User: The target is a bacterial short-chain dehydrogenase.

Target sequence: MALLPHLKQGSKVANITSRMGSIADNGSGGYYGYRMSKAALNIASVSLAKDLLPKGVAVGIIHPGFVQTDMVGGAGDISADTAASRIKTRIDELTLETSGTFWHSNGEVLPW

Starting binder sequence: SRLTALLIISRLAGLYRQDVKKGKPKRYRIEPPDEAKGDPPTIVVTIFDDDPDNPAKAYINFNF

Structure prediction before any mutation:
């Protein structure tokens, strides 16, 4: 995280995380290490959004979807091509007004 | 996983390159991670639309 001193106004940061880090969305339990790591990334990303906002830098916090190529046994909802396209859309539309929002790549706002 | 992140990074870099060809932002520099050097799965997109000496950048991080 040595980016802060050198970011120009208008820059963006997008952190790819997971809805599995959501406390509110955790209906199934399990996956302790994975959920903990993504919850930590989520809260770190919110702190980063707060720190960068006065510098004119927006932070997006994005769940990519359940991508087929790395899901167990190839199962998953979306292709890597779809995930990349959706992530790019979220980054292109990211503004200072939306900084610090937890998004599904499809455009839905996810709960923390 | 790391492999999924690198695949998405590759696709995403391609999409930004298509934007350059279409002239949407006038110029990008796209810096994918060098896995052989142990780089984190981060893509850096440098945007040269307004100030080529101090350009804005997008940092897209897949692993912390």
């Amino acid at each position: 995280m040595a980016l802060l001193p050198h970011l120009k106004q208008g820059s963006k940061v997008a952190n790819i995380t997971s809805r599995m880090g959501s406390i509110a969305d955790n209906g199934s339990g399990g996956y302790y290490g994975y959920r903990m790591s993504k919850a930590a990334l989520n809260i770190a990303s919110v702190s980063l959004a707060k720190d960068l906002l006065p510098k004119g830098v927006a932070v997006g916090i994005i769940h990519p979807g359940f991508v087929q190529t790395d899901m167990v046994g190839g199962a998953g909802d979306i292709s890597a091509d779809t995930a990349a396209s959706r992530i790019k859309t979220r980054i292109d539309e990211l503004t200072l007004e939306t900084s610090g929002t937890f998004w599904h790549s499809n455009g839905e706002v996810l709960p923390w | 996983s790391r492999l999924t992140a690198l695949l998405i990074i590759s696709r995403l870099a391609g999409l930004y390159r298509q934007d350059v060809k279409k002239g949407k932002p006038k110029r990008y520099r796209i810096e994918p991670p060098d896995e052989a050097k142990g780089d984190p799965p981060t893509i850096v997109v440098t945007i040269f639309d307004d100030d080529p000496d101090n350009p804005a950048k997008a940092y897209i991080n897949f692993n912390f």

Reply: The structures and outcomes I describe are computed predictions, plausible but not verified by measurement.

User: Binder loop residue A56 grazes target K8 through S11, and A58, on strand 3, grazes target K12. What is the expected outcome of A56D/A58W?

Reply: Binding is likely impaired, so the starting sequence remains the working design. D56 forms a salt bridge with target K8, and W58 rests against target K12 and I91. These added contacts don't explain the decline, and neither replacement can be blamed alone.

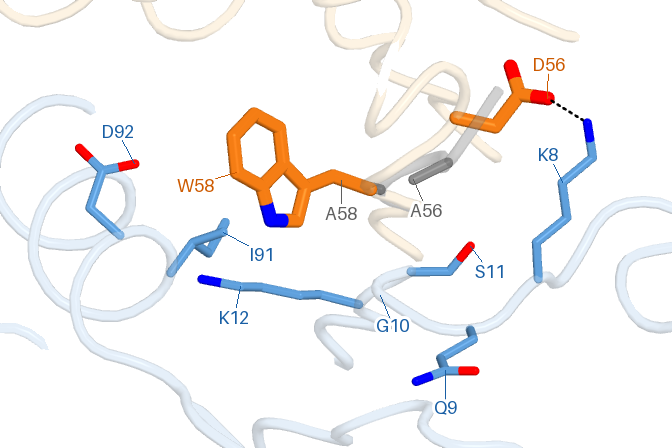
A56D/A58W near target K8, K12 and I91, with old side chains gray, new ones orange and target residues blue. In every panel, a dashed line is a polar contact in that particular model; the discussion ignores those that don't recur across predictions.

User: Binder L12, on helix 1, lies against target A84 and K88. Is binding gained or reduced with L12E?

Reply: Predicted binding is greatly reduced, and L12 stays. The variant has no reliable placement on the target. Glutamate probably puts a charge where nonpolar packing is needed, a cost the nearby lysine does not repay.

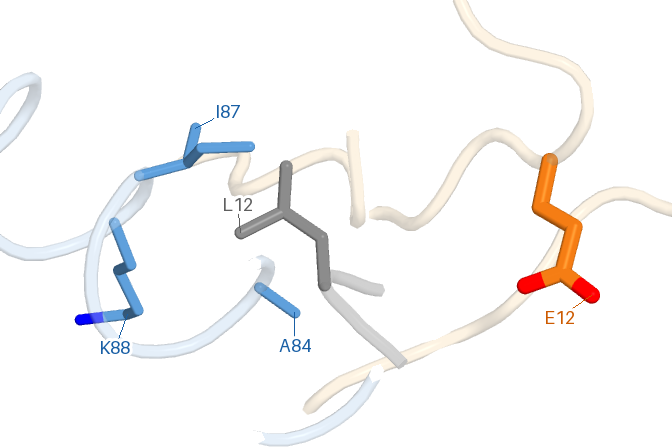
L12E laid onto the earlier design's pose, beside target A84, I87 and K88.

User: The binder's last residue, F64, has no lasting target contact. Would binding suffer with F64D?

Reply: No, it is predicted to hold steady, and the working design is unchanged. D64 finds no partner either, while the pose shifts and binder N54 stops resting on target K8. Trading one unengaged side chain for another seems to cost little.

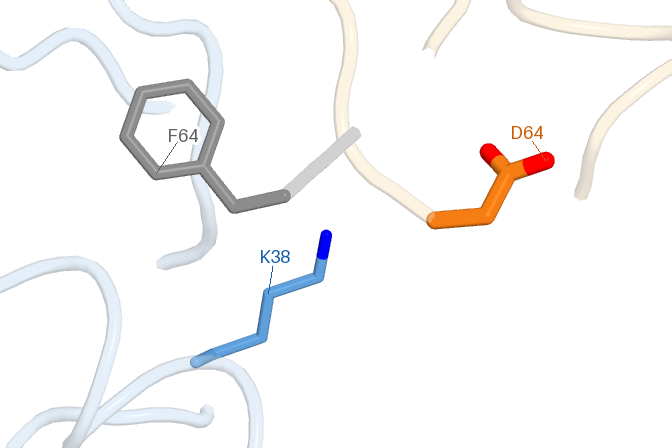
F64D near target K38, with the old binder laid onto the new pose.

User: Back at binder A56, which skims the target's K8 to S11 loop, could A56E weaken the interaction?

Reply: Yes, it likely weakens it, so alanine stays. E56 leans on target G10, but binder N54 and K57 lose backbone hydrogen bonds to target K8 and S11, respectively. In this setting, the longer side chain may disturb how the two loops meet.

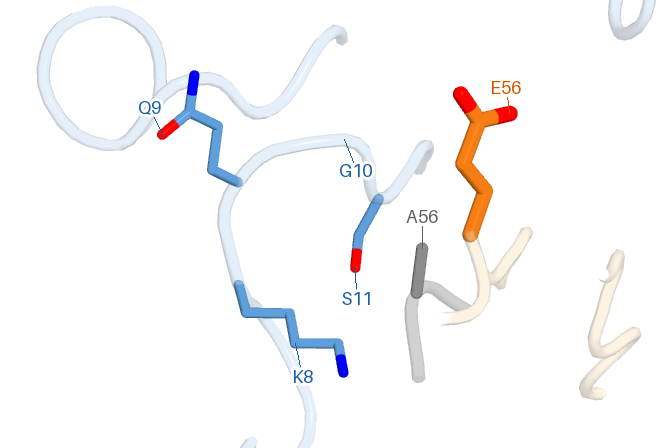
A56E beside target K8, Q9, G10 and S11.

User: If F64L replaced the binder's unengaged terminal phenylalanine, would the complex be more or less stable?

Reply: More stable, by prediction, and F64L enters the working design. L64 nestles against target I16 and P64, while binder N63 gains a backbone pairing with target I16 and a hydrogen bond to target K38. Leucine, nonpolar like phenylalanine but smaller, probably fits well enough to let the strand pairing extend.

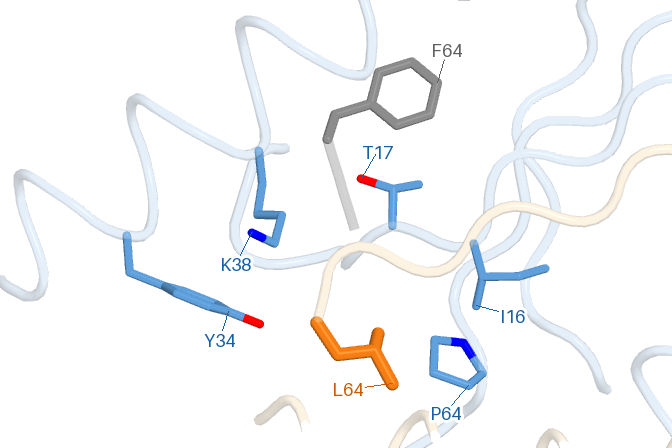
F64L near target I16, K38 and P64, with the old binder laid onto the new pose.

User: Binder loop residue P25 has no steady contact. Y59, on strand 3, touches target P5 and L7 and pairs its backbone with target K12 and A14. What is expected of P25I/Y59R?

Reply: Binding is likely improved, and both replacements carry forward. I25 stays unengaged, and R59 keeps the backbone pairing without tyrosine's packing. Binder L12 now reaches target I87, and binder K57 reaches target L7. The interface may settle better overall, but this variant cannot divide the credit.

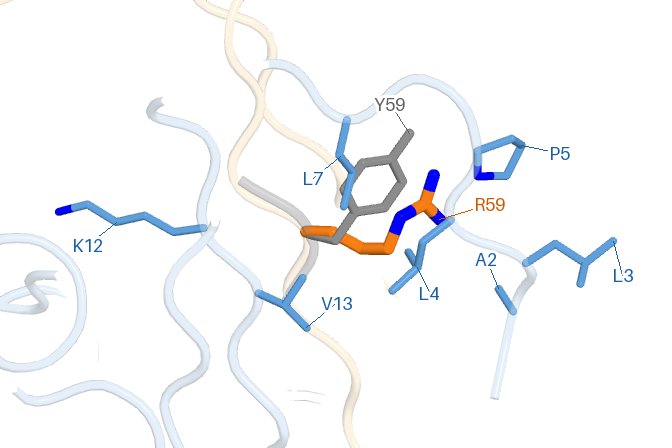
Y59R beside target P5, L7 and K12.

User: Binder Y16, on helix 1, rests on target K88. Is binding gained or reduced with Y16N?

Reply: Reduced, according to the prediction, so Y16 stays. N16 hydrogen-bonds to target K88, and binder L12 loses target I87. A broad ring lying along the lysine's hydrocarbon stem is probably worth more than a polar bond that competes with water.

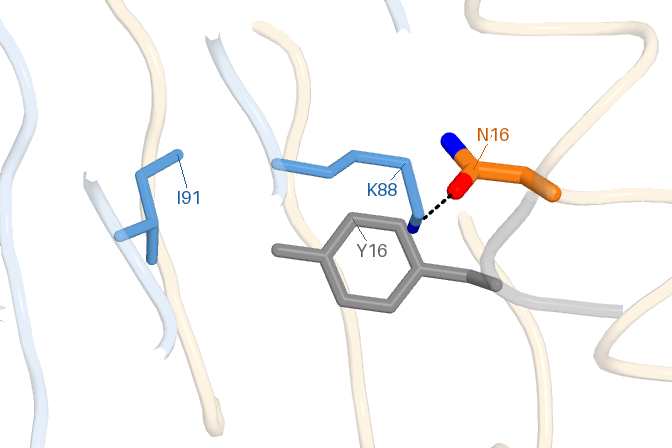
Y16N beside target K88 and I91.

User: Binder L12 touches target A84, I87 and K88, and F62, on strand 3, touches target I16 and I87. Would binding suffer with L12P/F62W?

Reply: Yes, it is predicted to suffer badly, and neither is kept. No dependable pose emerges. Proline may distort helix 1 and tryptophan may crowd the nonpolar patch, but their effects can't be separated.

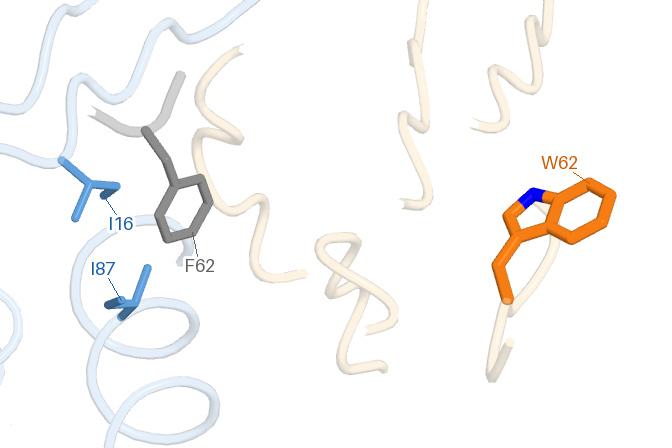
F62W laid onto the earlier design's pose, beside target I16 and I87.

User: Binder loop residues D51 and A56 both brush target K8, and A56 also brushes target G10 and S11. Could D51W/A56Q weaken the interaction?

Reply: Yes, it likely weakens it greatly, so the pair is dropped. W51 has no lasting contact, Q56 only skims target G10 and S11, and binder N54 comes off target K8. Losing a negative charge near that lysine may matter, as may the added bulk.

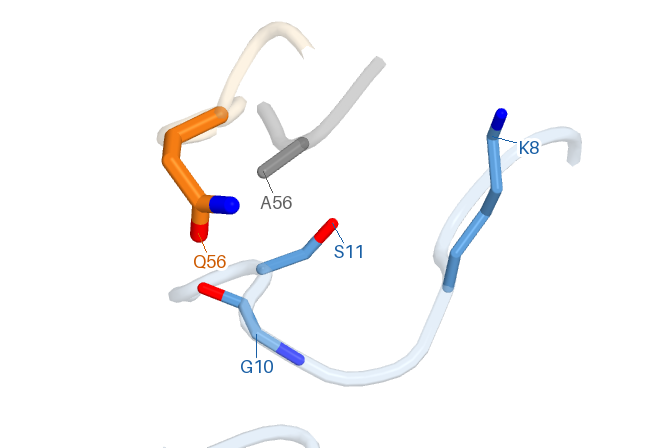
A56Q beside target K8, G10 and S11.

User: Binder L3, early in helix 1, has no regular partner. Would L3Q make the complex more or less stable?

Reply: About equally stable in the prediction, and L3 stays. Q3 only grazes target M71, presumably too lightly for its polarity to matter.

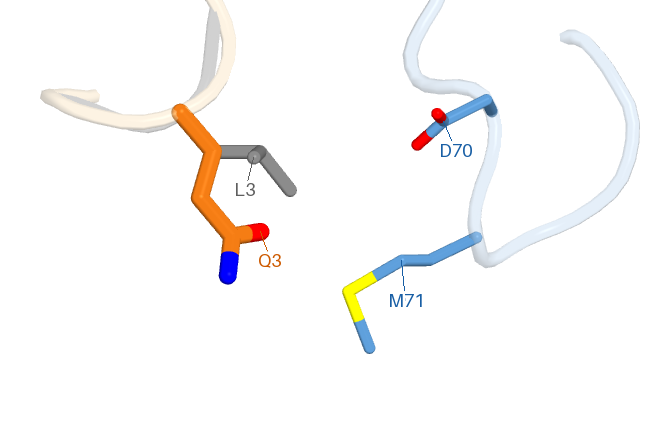
L3Q near target D70 and M71.

User: Binder Y16 lies along target K88, and binder D51 just reaches target K8. What is the expected outcome of Y16E/D51E?

Reply: Binding is likely much impaired, and the working design stands. E16 forms a salt bridge with target K88, while E51 has no steady contact. As with Y16N, a polar link may be a poor substitute for ring packing, though D51E could share the blame despite keeping its charge.

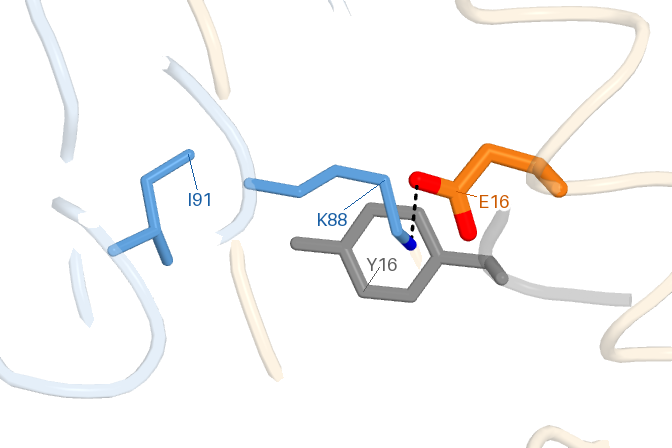
Y16E beside target K88 and I91.

User: Binder loop residue D50 currently holds no target contact, and A56 skims target K8, G10 and S11. Is binding gained or reduced with D50N/A56E?

Reply: Neither; predicted binding is about unchanged, and the pair is not adopted. E56 touches target H6 and makes a backbone hydrogen bond to target S11, while binder N54 bonds to the backbone of target Q9. Since A56E alone fares worse in the starting design, its effect seems to depend on its surroundings.

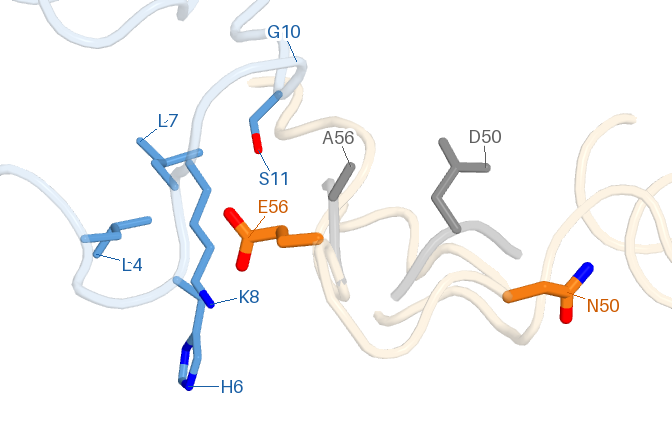
D50N/A56E near target H6, K8, G10 and S11.

User: Binder R59 pairs through its backbone with target K12 and A14. Would binding suffer if R59Y restored the tyrosine?

Reply: Yes, modelled binding suffers, so R59 stays. Y59 keeps the pairing and adds packing on target L7 and V13, but binder L12 loses target I87. Because I25 is still present, this isolates a benefit from arginine, although the local contacts don't explain it.

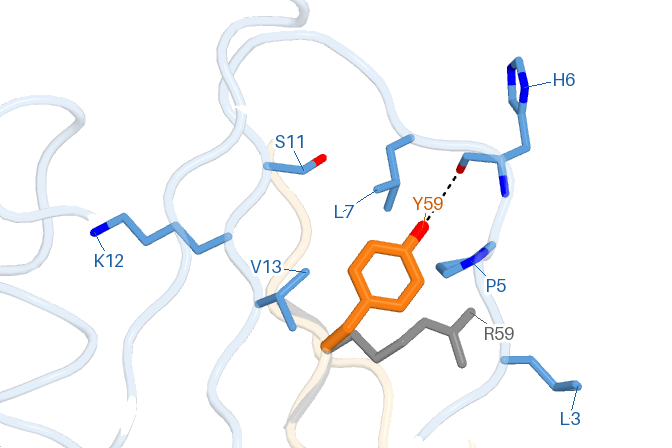
R59Y beside target L7, K12 and V13.

User: Binder I8, on helix 1, sits among target V67, A80, A83 and A84. Could I8L weaken the interaction?

Reply: Unlikely; it is expected to stay similar, and I8 is retained. Of those partners L8 keeps only A80, and binder R11 stops packing against target D81. A similarly sized nonpolar residue apparently suffices.

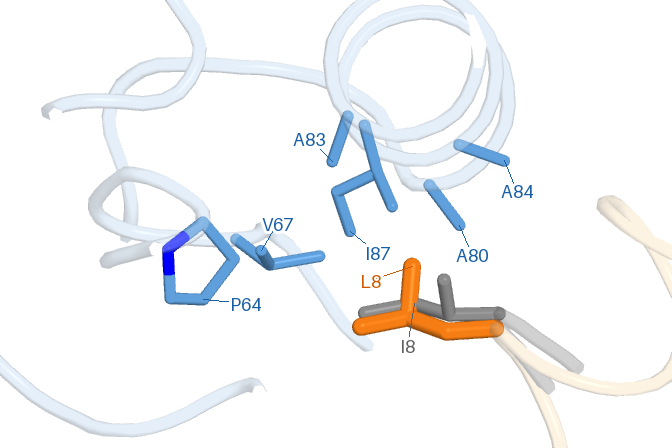
I8L among target V67, A80, A83 and A84.

User: Binder G14, also on helix 1, makes no steady target contact. Would the complex be more or less stable with G14D?

Reply: Its computed stability is about equal, so G14 remains. D14 is also unengaged, and binder L64 loses its contact with target I16. The charge is probably tolerated because it lies away from the interface.

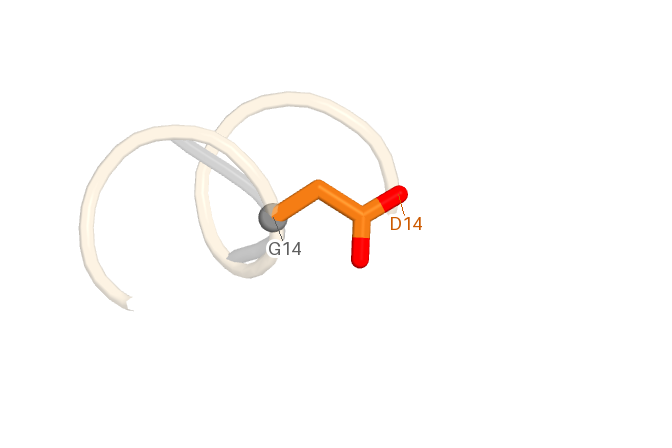
G14D, with no target residue close enough to be drawn.

User: Binder L7, on the same helix, leans on target A80. What is expected of L7V?

Reply: Binding is likely comparable, and L7 stays. The shorter valine hardly reaches target A80, while binder T4 picks up target T69. This suggests that the leucine's contact is a minor one.

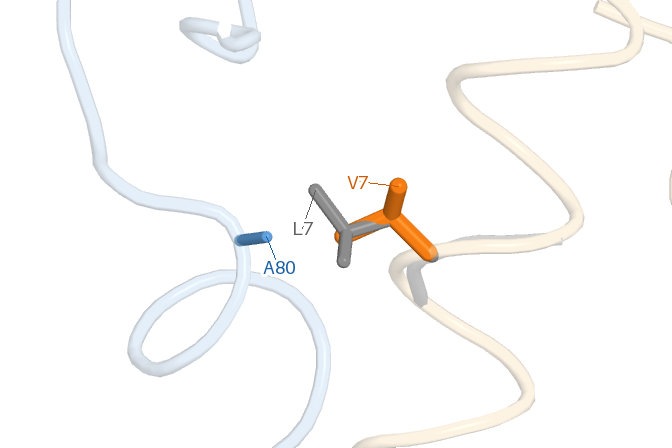
L7V beside target A80.

User: Binder F62 covers target I16 and I87. Is binding gained or reduced with F62I?

Reply: Neither, as modelled, so F62 is kept. I62 holds target I16 but not I87, and helix 1 rearranges its contacts, with binder I8 trading target A80, A83 and A84 for P64. Nonpolar contact with target I16 may matter more than an aromatic ring.

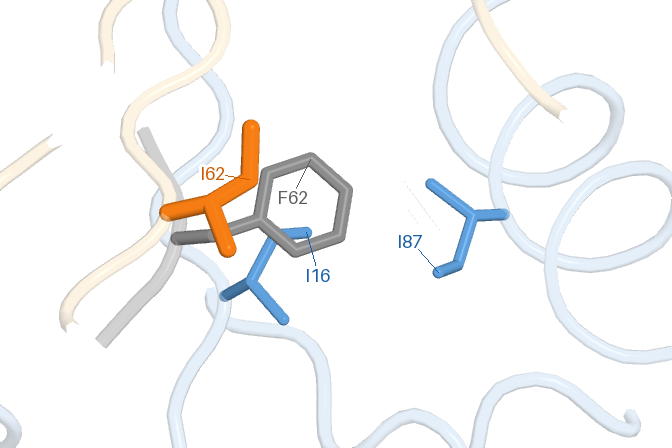
F62I beside target I16 and I87.

User: Binder I47 sits in a loop without a lasting target contact. Would binding suffer with I47Y?

Reply: No, it is predicted to improve, and I47Y joins the working design. Y47 only brushes target K12. Elsewhere, binder L3, I8 and R11 gain packing on target M71, P64 and A80, respectively, and binder D19 no longer sits near the like-charged target D92. Similar shifts occur in variants that don't improve, so the cause is unclear.

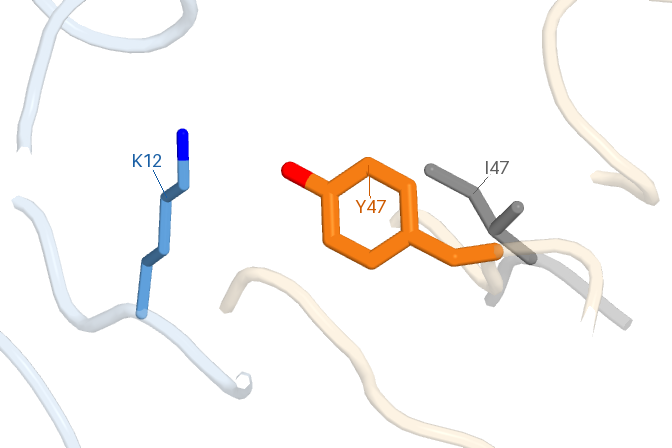
I47Y beside target K12.

User: Binder loop residue D49 rests against target K8 and forms a salt bridge with it. Could D49H weaken the interaction?

Reply: Yes, it likely weakens it greatly, so D49 stays. H49 has no steady contact, binder A56 loses target G10, and binder R59 loses target L7. Histidine is mostly uncharged at neutral pH and probably cannot replace the charge pairing that secures this loop.

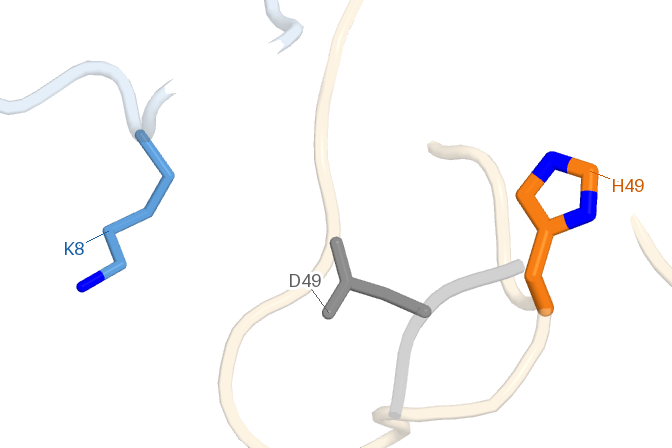
D49H beside target K8.

User: Which design comes out best, and what does this target want from a binder?

Reply: The best carries P25I/I47Y/Y59R/F64L. It is predicted to bind far better than the start, with a confidently modelled interface.

Final binder sequence: SRLTALLIISRLAGLYRQDVKKGKIKRYRIEPPDEAKGDPPTIVVTYFDDDPDNPAKARINFNL

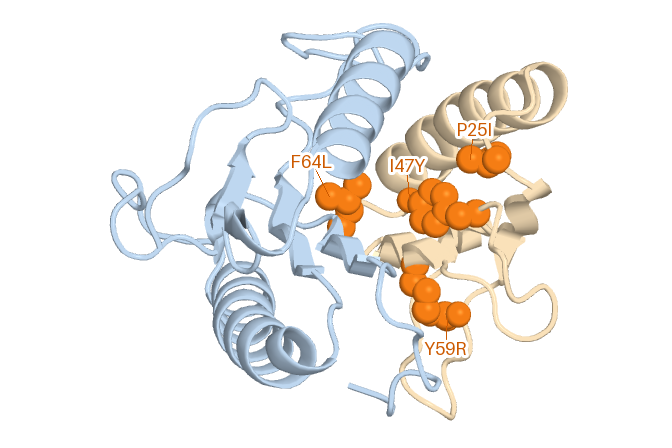
The whole final complex, with the target pale blue, the binder pale orange and side chains that differ from the start as orange spheres.

The predictions favor a binder whose residues 57 to 63 pair backbone to backbone with the target strand from K12 to I16. Nonpolar side chains at binder positions 60, 62 and 64 cover target I16. Position 62 accepts phenylalanine or isoleucine, position 64 prefers leucine to phenylalanine or aspartate, and position 59 prefers arginine to tyrosine.

On helix 1, they favor nonpolar residues at 8, 12 and 15 against the target helix around A84, with tyrosine at 16 along target K88. Salt bridges flank this patch, from binder R11 to target D70 and D81 and from binder D19 to target K88. In the binder's loops, they favor aspartate at 49 for target K8 and, for less evident reasons, tyrosine at 47.

Binder positions 3, 7, 8 and 14 tolerate the replacements tried. The predictions argue against putting glutamate at 12, trading the ring at 16 for a smaller polar group, or removing the charge at 49. They also suggest caution in enlarging A56 or replacing D51, although the first depends on context and the second appears only alongside other replacements.